User: Acyl carrier protein from Bacillota presents a helical surface where exposed hydrophobic side chains lie among acidic ones. How can a minibinder cover the greasy part without leaving buried charges unpaired?

Target: MVFEKIKEIVVEQLGVNEEDVKIETNFIEDLGADSLDLFQVVMDLEDAFNVKVEHVENIKTVGDAVKYIESVVK

Starting binder: SSREERALMRANDLKDRALDPIIRIYENPKGERAEVARLAAEAGSLLDRFKVAVEELVGVSEDEELPRLWVRREQTARFLHGKVVARQ

Structure prediction before any mutation:
Amino acid sequence: MVFEKIKEIVVEQLGVNEEDVKIETNFIEDLGADSLDLFQVVMDLEDAFNVKVEHVENIKTVGDAVKYIESVVK
Amino acid sequence: SSREERALMRANDLKDRALDPIIRIYENPKGERAEVARLAAEAGSLLDRFKVAVEELVGVSEDEELPRLWVRREQTARFLHGKVVARQ
């Protein structure tokens, strides 16, 4: 369950409520993440799924992260 | 307060400045050893200053939420520095 794992990481790393983490949720605009927070989340996702995110600039929403991870882990 | 505002601006400035060399190491994991070492040292120096700026902010802050956020950010930046260097 890619989304649920990503939600766990986001909740833990950003200190936000689970109910605020949805597919359409924007890391910066909705969760108040800055560039450091987003970078940390991306690196944690890389470690959790054993993948590399080559274009961090394309990751703006939780759904963006889900789609990317699903595309590379199958 | 104006002291808190100045401390916040300094902490944010040093956070952004420290992050630049960290990202550059991340983006070039197979970069030349001398360049990676230089960026790692630059980031380390800026992180030391960032820590001092965060400690100043904690000392002048009038509430508890803002200092906790910046302490967490300093810890995060330090962790990421170590992580990108270890990926070499």

Expert: The starting binder lays helices 1 and 3 over target L36, F39 and M43, with basic residues meeting the surrounding carboxylates. Every structure and effect here is computed, not measured. Each variant is compared with the parent, the best design up to that point.

User: Could D to P at position 16, with R to K at position 87, weaken the interaction?

Expert: Yes, it likely weakens the predicted interaction. Binder R87 rests on target M43 and forms salt bridges with target E46 and D47. The variant has no reliable pose, but proline may disrupt helix 1, and lysine may bridge those acids less well.

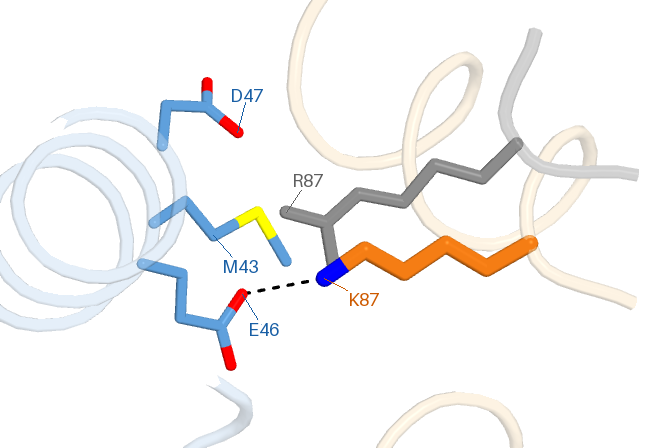
R to K at position 87 beside target M43, E46 and D47, with the old side chain gray, the new orange and the target blue. In every panel, a dashed line is a polar contact in that particular model; some don't hold up in repeat predictions, and the text doesn't count them.

User: Which way does affinity move with R to K at position 73 and F to M at position 79?

Expert: Upward, as predicted, making this the parent. On helix 3, K73 keeps arginine's contacts with target D34, D37 and L36, while M79 only grazes target Q40. Binder I22 gains target F39, and binder R72 loses a hydrogen bond. These shifts don't clearly explain the gain.

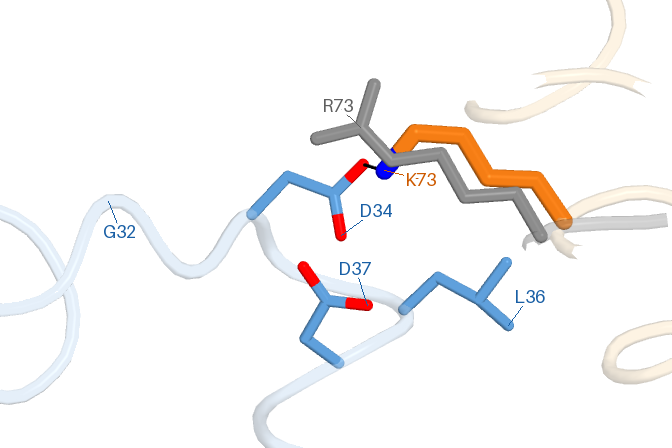
R to K at position 73 beside target D34, L36 and D37.

User: Is Y to H at position 26, with E to A at position 27, worth pursuing?

Expert: Yes, it is predicted to bind far better and becomes the parent. On helix 1, H26 keeps target F39 and the hydrogen bond to target E46, trading target V53 and V56 for K52. The smaller ring may fit better. Binder position 27 makes no lasting contact, but losing its charge may ease repulsion from this acidic target.

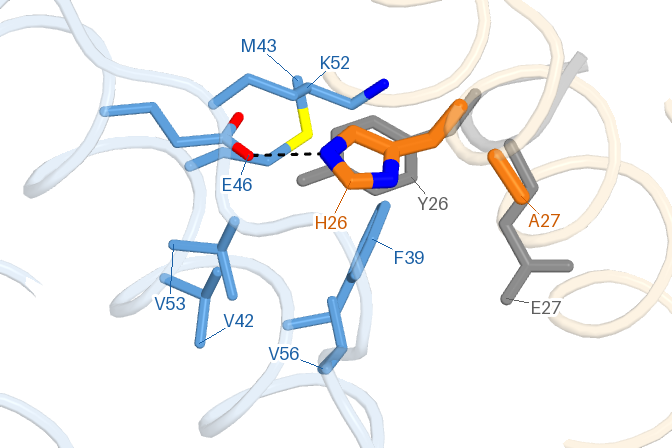
Y to H at position 26 and E to A at position 27, with target F39, E46 and K52.

User: Could D to G at position 16, with L to S at position 19, weaken binding?

Expert: Yes, a large loss is predicted. Binder D16 hydrogen-bonds to target S35, and glycine loses that link. Binder L19 covers target S35, L36 and F39, whereas serine reaches only L36. Binder H26 also leaves target E46. Lost hydrophobic cover and a floppier helix 1 may both contribute.

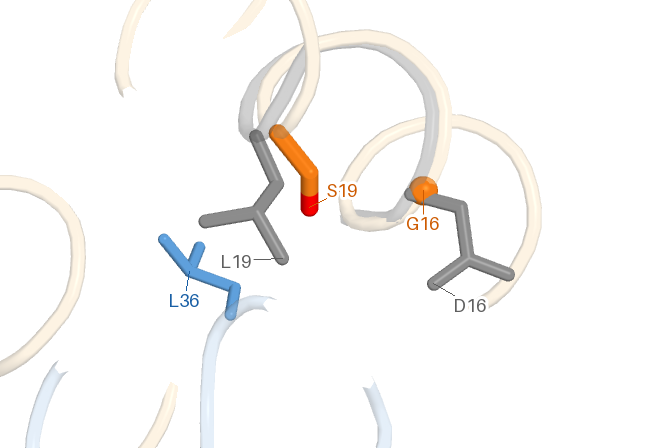
L to S at position 19 and D to G at position 16 near target L36, with the old binder laid onto the new pose.

User: Where does affinity go with K to Y at position 15 and R to N at position 87?

Expert: Sharply downward, by the prediction. Binder Y15 offers target D34 a hydrogen bond in place of a salt bridge, and binder N87 loses target M43, E46 and D47. Removing charge pairs at both ends of the site probably explains it.

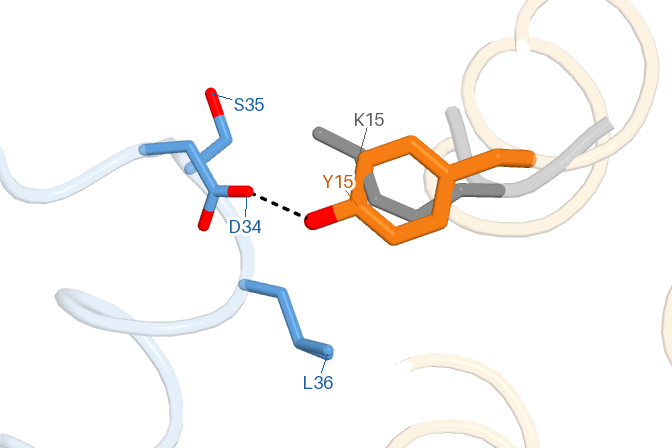
K to Y at position 15 beside target D34, S35 and L36.

User: Is N to L at position 28, with E to D at position 32, worth pursuing?

Expert: Yes, it is expected to bind better, and both substitutions join the parent. Both sit in a binder loop that previously made no stable contact. L28 now just brushes target K52 and binder D32 stays clear, so the contacts leave the gain unexplained.

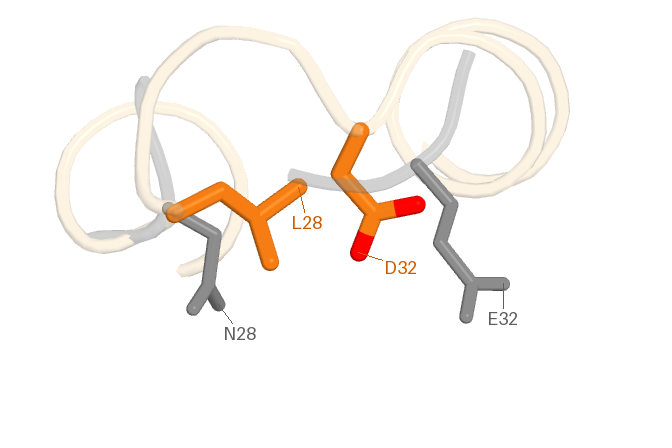
N to L at position 28 and E to D at position 32, with no target residue close enough to draw.

User: Could L to F at position 80, with R to T at position 87, weaken the interaction?

Expert: Yes, the modelled interaction weakens. Binder F80 adds target L36 and F39 to leucine's partners, Q40 and M43, but binder T87 loses all of arginine's contacts. The broader packing apparently cannot repay the lost salt bridges, or the ring itself crowds its neighbours.

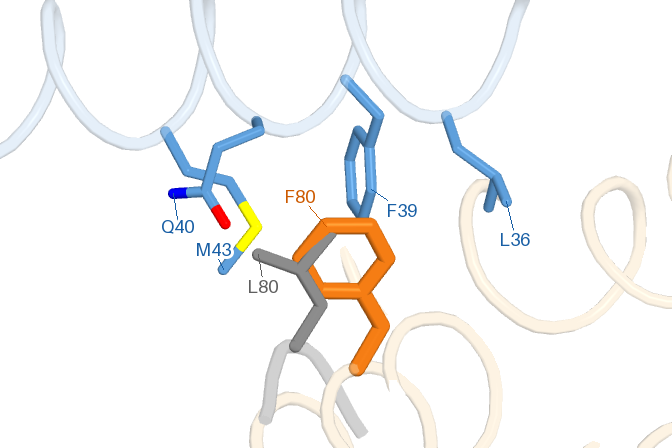
L to F at position 80 among target L36, F39, Q40 and M43.

User: Which direction does affinity take with H to Q at position 26 and V to W at position 84?

Expert: Steeply downward in the prediction, with no dependable pose. In the parent, V84 on helix 3 nestles against target F39 and M43. Tryptophan may be too bulky there, and glutamine may not reproduce histidine's ring packing.

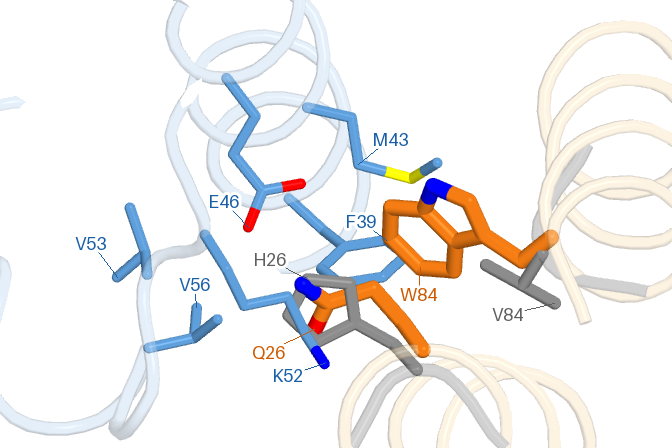
H to Q at position 26 and V to W at position 84, laid onto the parent's pose near target F39, M43 and E46.

User: Is H to N at position 26, with R to I at position 87, worth pursuing?

Expert: No, predicted binding is far worse. Binder N26 keeps target F39 and a backbone hydrogen bond to target K52, while binder I87 merely skims target M43. Both let go of target E46, a plausible cause.

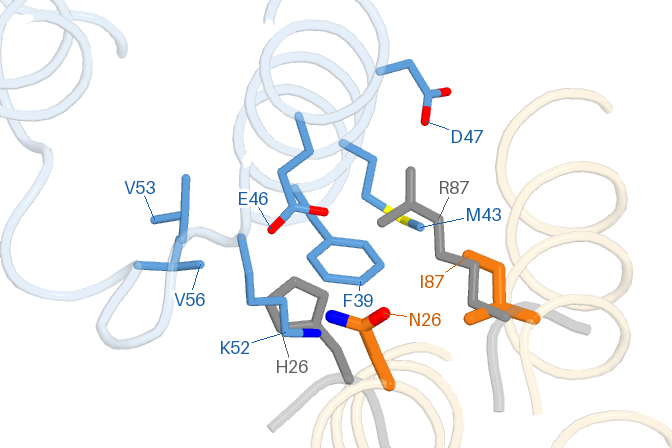
H to N at position 26 and R to I at position 87 near target F39, M43, E46 and D47.

User: Could I to T at position 23, with A to Y at position 77, weaken binding?

Expert: Yes, it is expected to weaken greatly. Binder T23 still meets target F39 and binder Y77 still meets target L36, but binder K73 and T76 lose that leucine. Tyrosine may wedge helix 3 away, while threonine offers less hydrophobic surface.

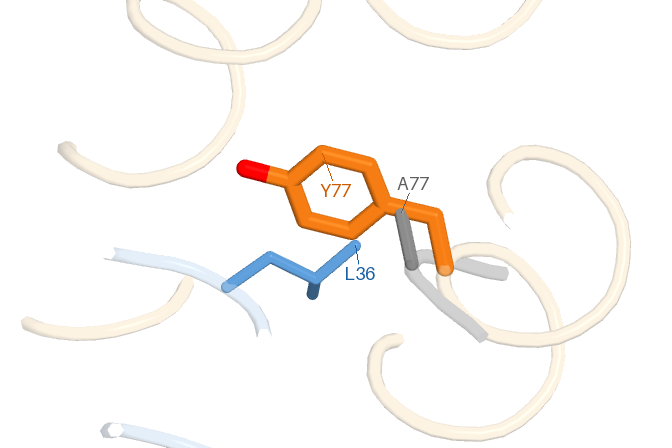
A to Y at position 77 beside target L36.

User: How does affinity move with D to Q at position 16 and H to Y at position 26?

Expert: Far downward, as computed. Binder Q16 keeps the hydrogen bond to target S35, and binder Y26 adds target V53 and V56. Yet binder L19 and I22 lose target F39, suggesting that the larger ring may shift helix 1. Neither substitution is tested alone.

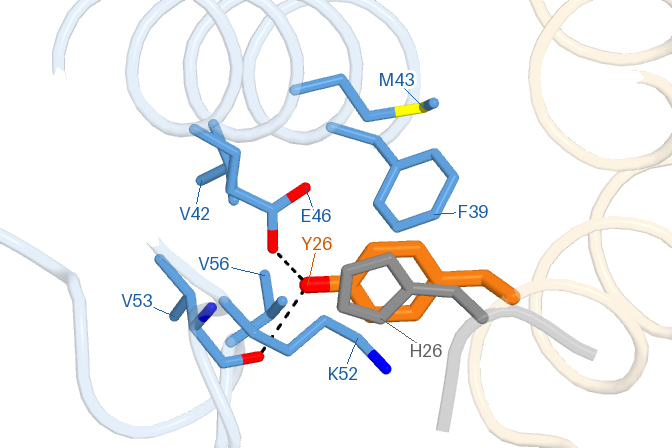
H to Y at position 26 beside target F39, E46, V53 and V56.

User: Is G to E at position 59, with Q to E at position 75, worth pursuing?

Expert: Not for binding, which is predicted to stay about the same, so the parent stands. These positions, on binder helices 2 and 3, make no persistent target contact before or after.

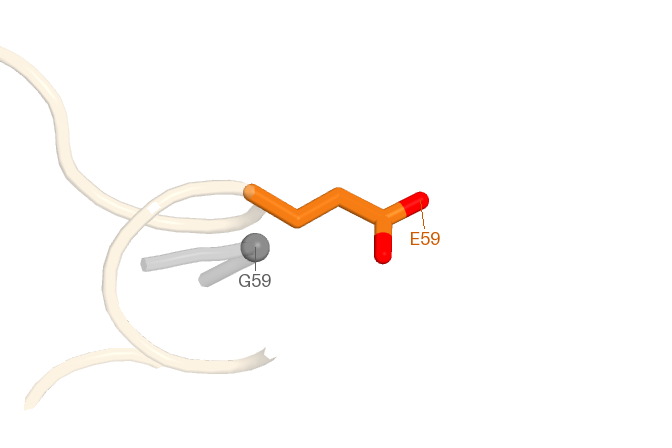
G to E at position 59, with no target residue close enough to draw.

User: Could H to W at position 26, with R to I at position 87, weaken the interaction?

Expert: Yes, the predicted loss is large. Binder W26 retains the hydrogen bond to target E46 and reaches target V53 and V56, but binder L19 slips off target F39. Isoleucine also forfeits arginine's salt bridges, so both bulk and lost charge may matter.

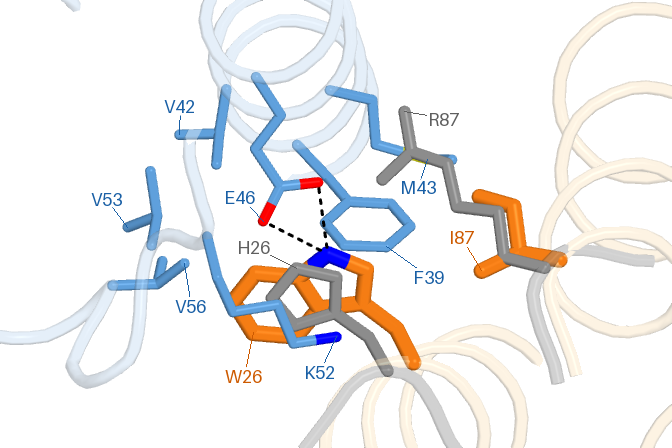
H to W at position 26 and R to I at position 87 near target F39, M43 and E46.

User: Which way does affinity go with H to K at position 26 and K to V at position 83?

Expert: Predicted affinity falls a long way, and the pose is uncertain. The parent's K83 lies against target M43 and pairs with target D47. Valine cannot supply that charge, and flexible lysine may replace histidine's ring poorly.

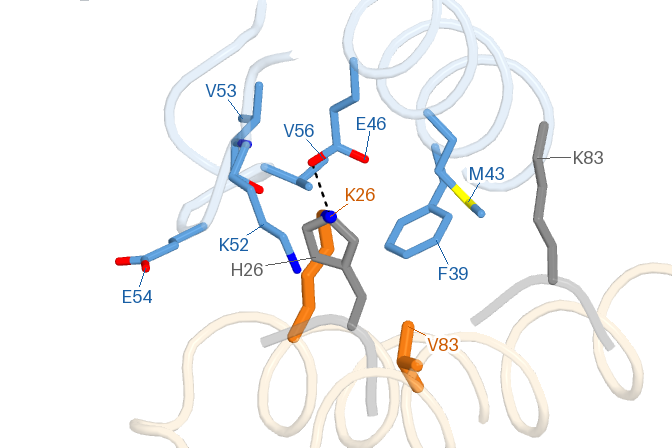
H to K at position 26 and K to V at position 83 near target F39, M43 and E46.

User: Is I to A at position 22, with T to L at position 76, worth pursuing?

Expert: No, it is expected to bind far worse and cannot be placed reliably. In the parent, I22 touches target F39, and T76 touches target L36 and Q40. Alanine may leave a gap, while leucine may overfill its space.

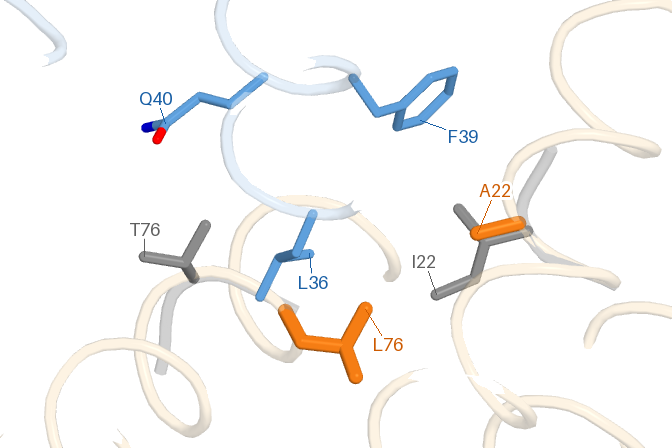
I to A at position 22 and T to L at position 76, laid onto the parent's pose near target L36, F39 and Q40.

User: Could H to E at position 26, with R to F at position 87, weaken binding?

Expert: Yes, modelled binding drops severely, without a trustworthy pose. Both parent residues engage target E46. Glutamate would probably repel that acid, and phenylalanine removes its positive partner.

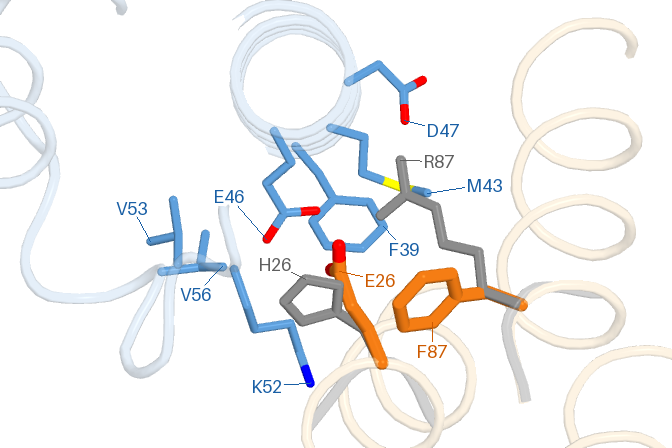
H to E at position 26 and R to F at position 87, laid onto the parent's pose near target M43, E46 and D47.

User: Which design ranks best overall?

Expert: The current parent, predicted to bind far better than the start. It carries R to K at position 73, F to M at 79, Y to H at 26, E to A at 27, N to L at 28 and E to D at 32.

Final binder: SSREERALMRANDLKDRALDPIIRIHALPKGDRAEVARLAAEAGSLLDRFKVAVEELVGVSEDEELPRLWVRKEQTARMLHGKVVARQ

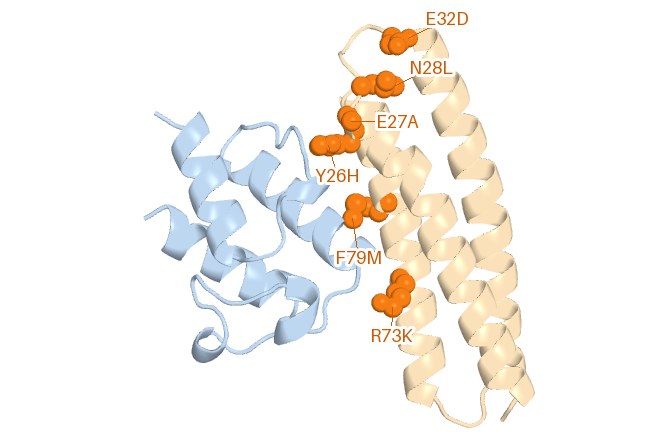
The final complex, target pale blue and binder pale orange, with side chains that differ from the start as orange spheres.

User: What does this target want from a binder?

Expert: The predictions favor a hydrophobic centre of small to medium side chains: binder L19, I22, I23, T76, A77, L80 and V84 over target L36, F39 and M43. They favor positive charge at both ends, with binder K15 and K73 at target D34, binder K83 at target D47, and binder R87 at target E46 and D47. Binder D16 hydrogen-bonds to target S35, and the compact binder H26 combines packing on target F39 with a hydrogen bond to target E46.

They disfavor removing those positive charges, crowding the centre with aromatics, shrinking its aliphatic residues, replacing H26, or putting proline or glycine in helix 1. Because the substitutions come in pairs, each single-position preference remains an inference.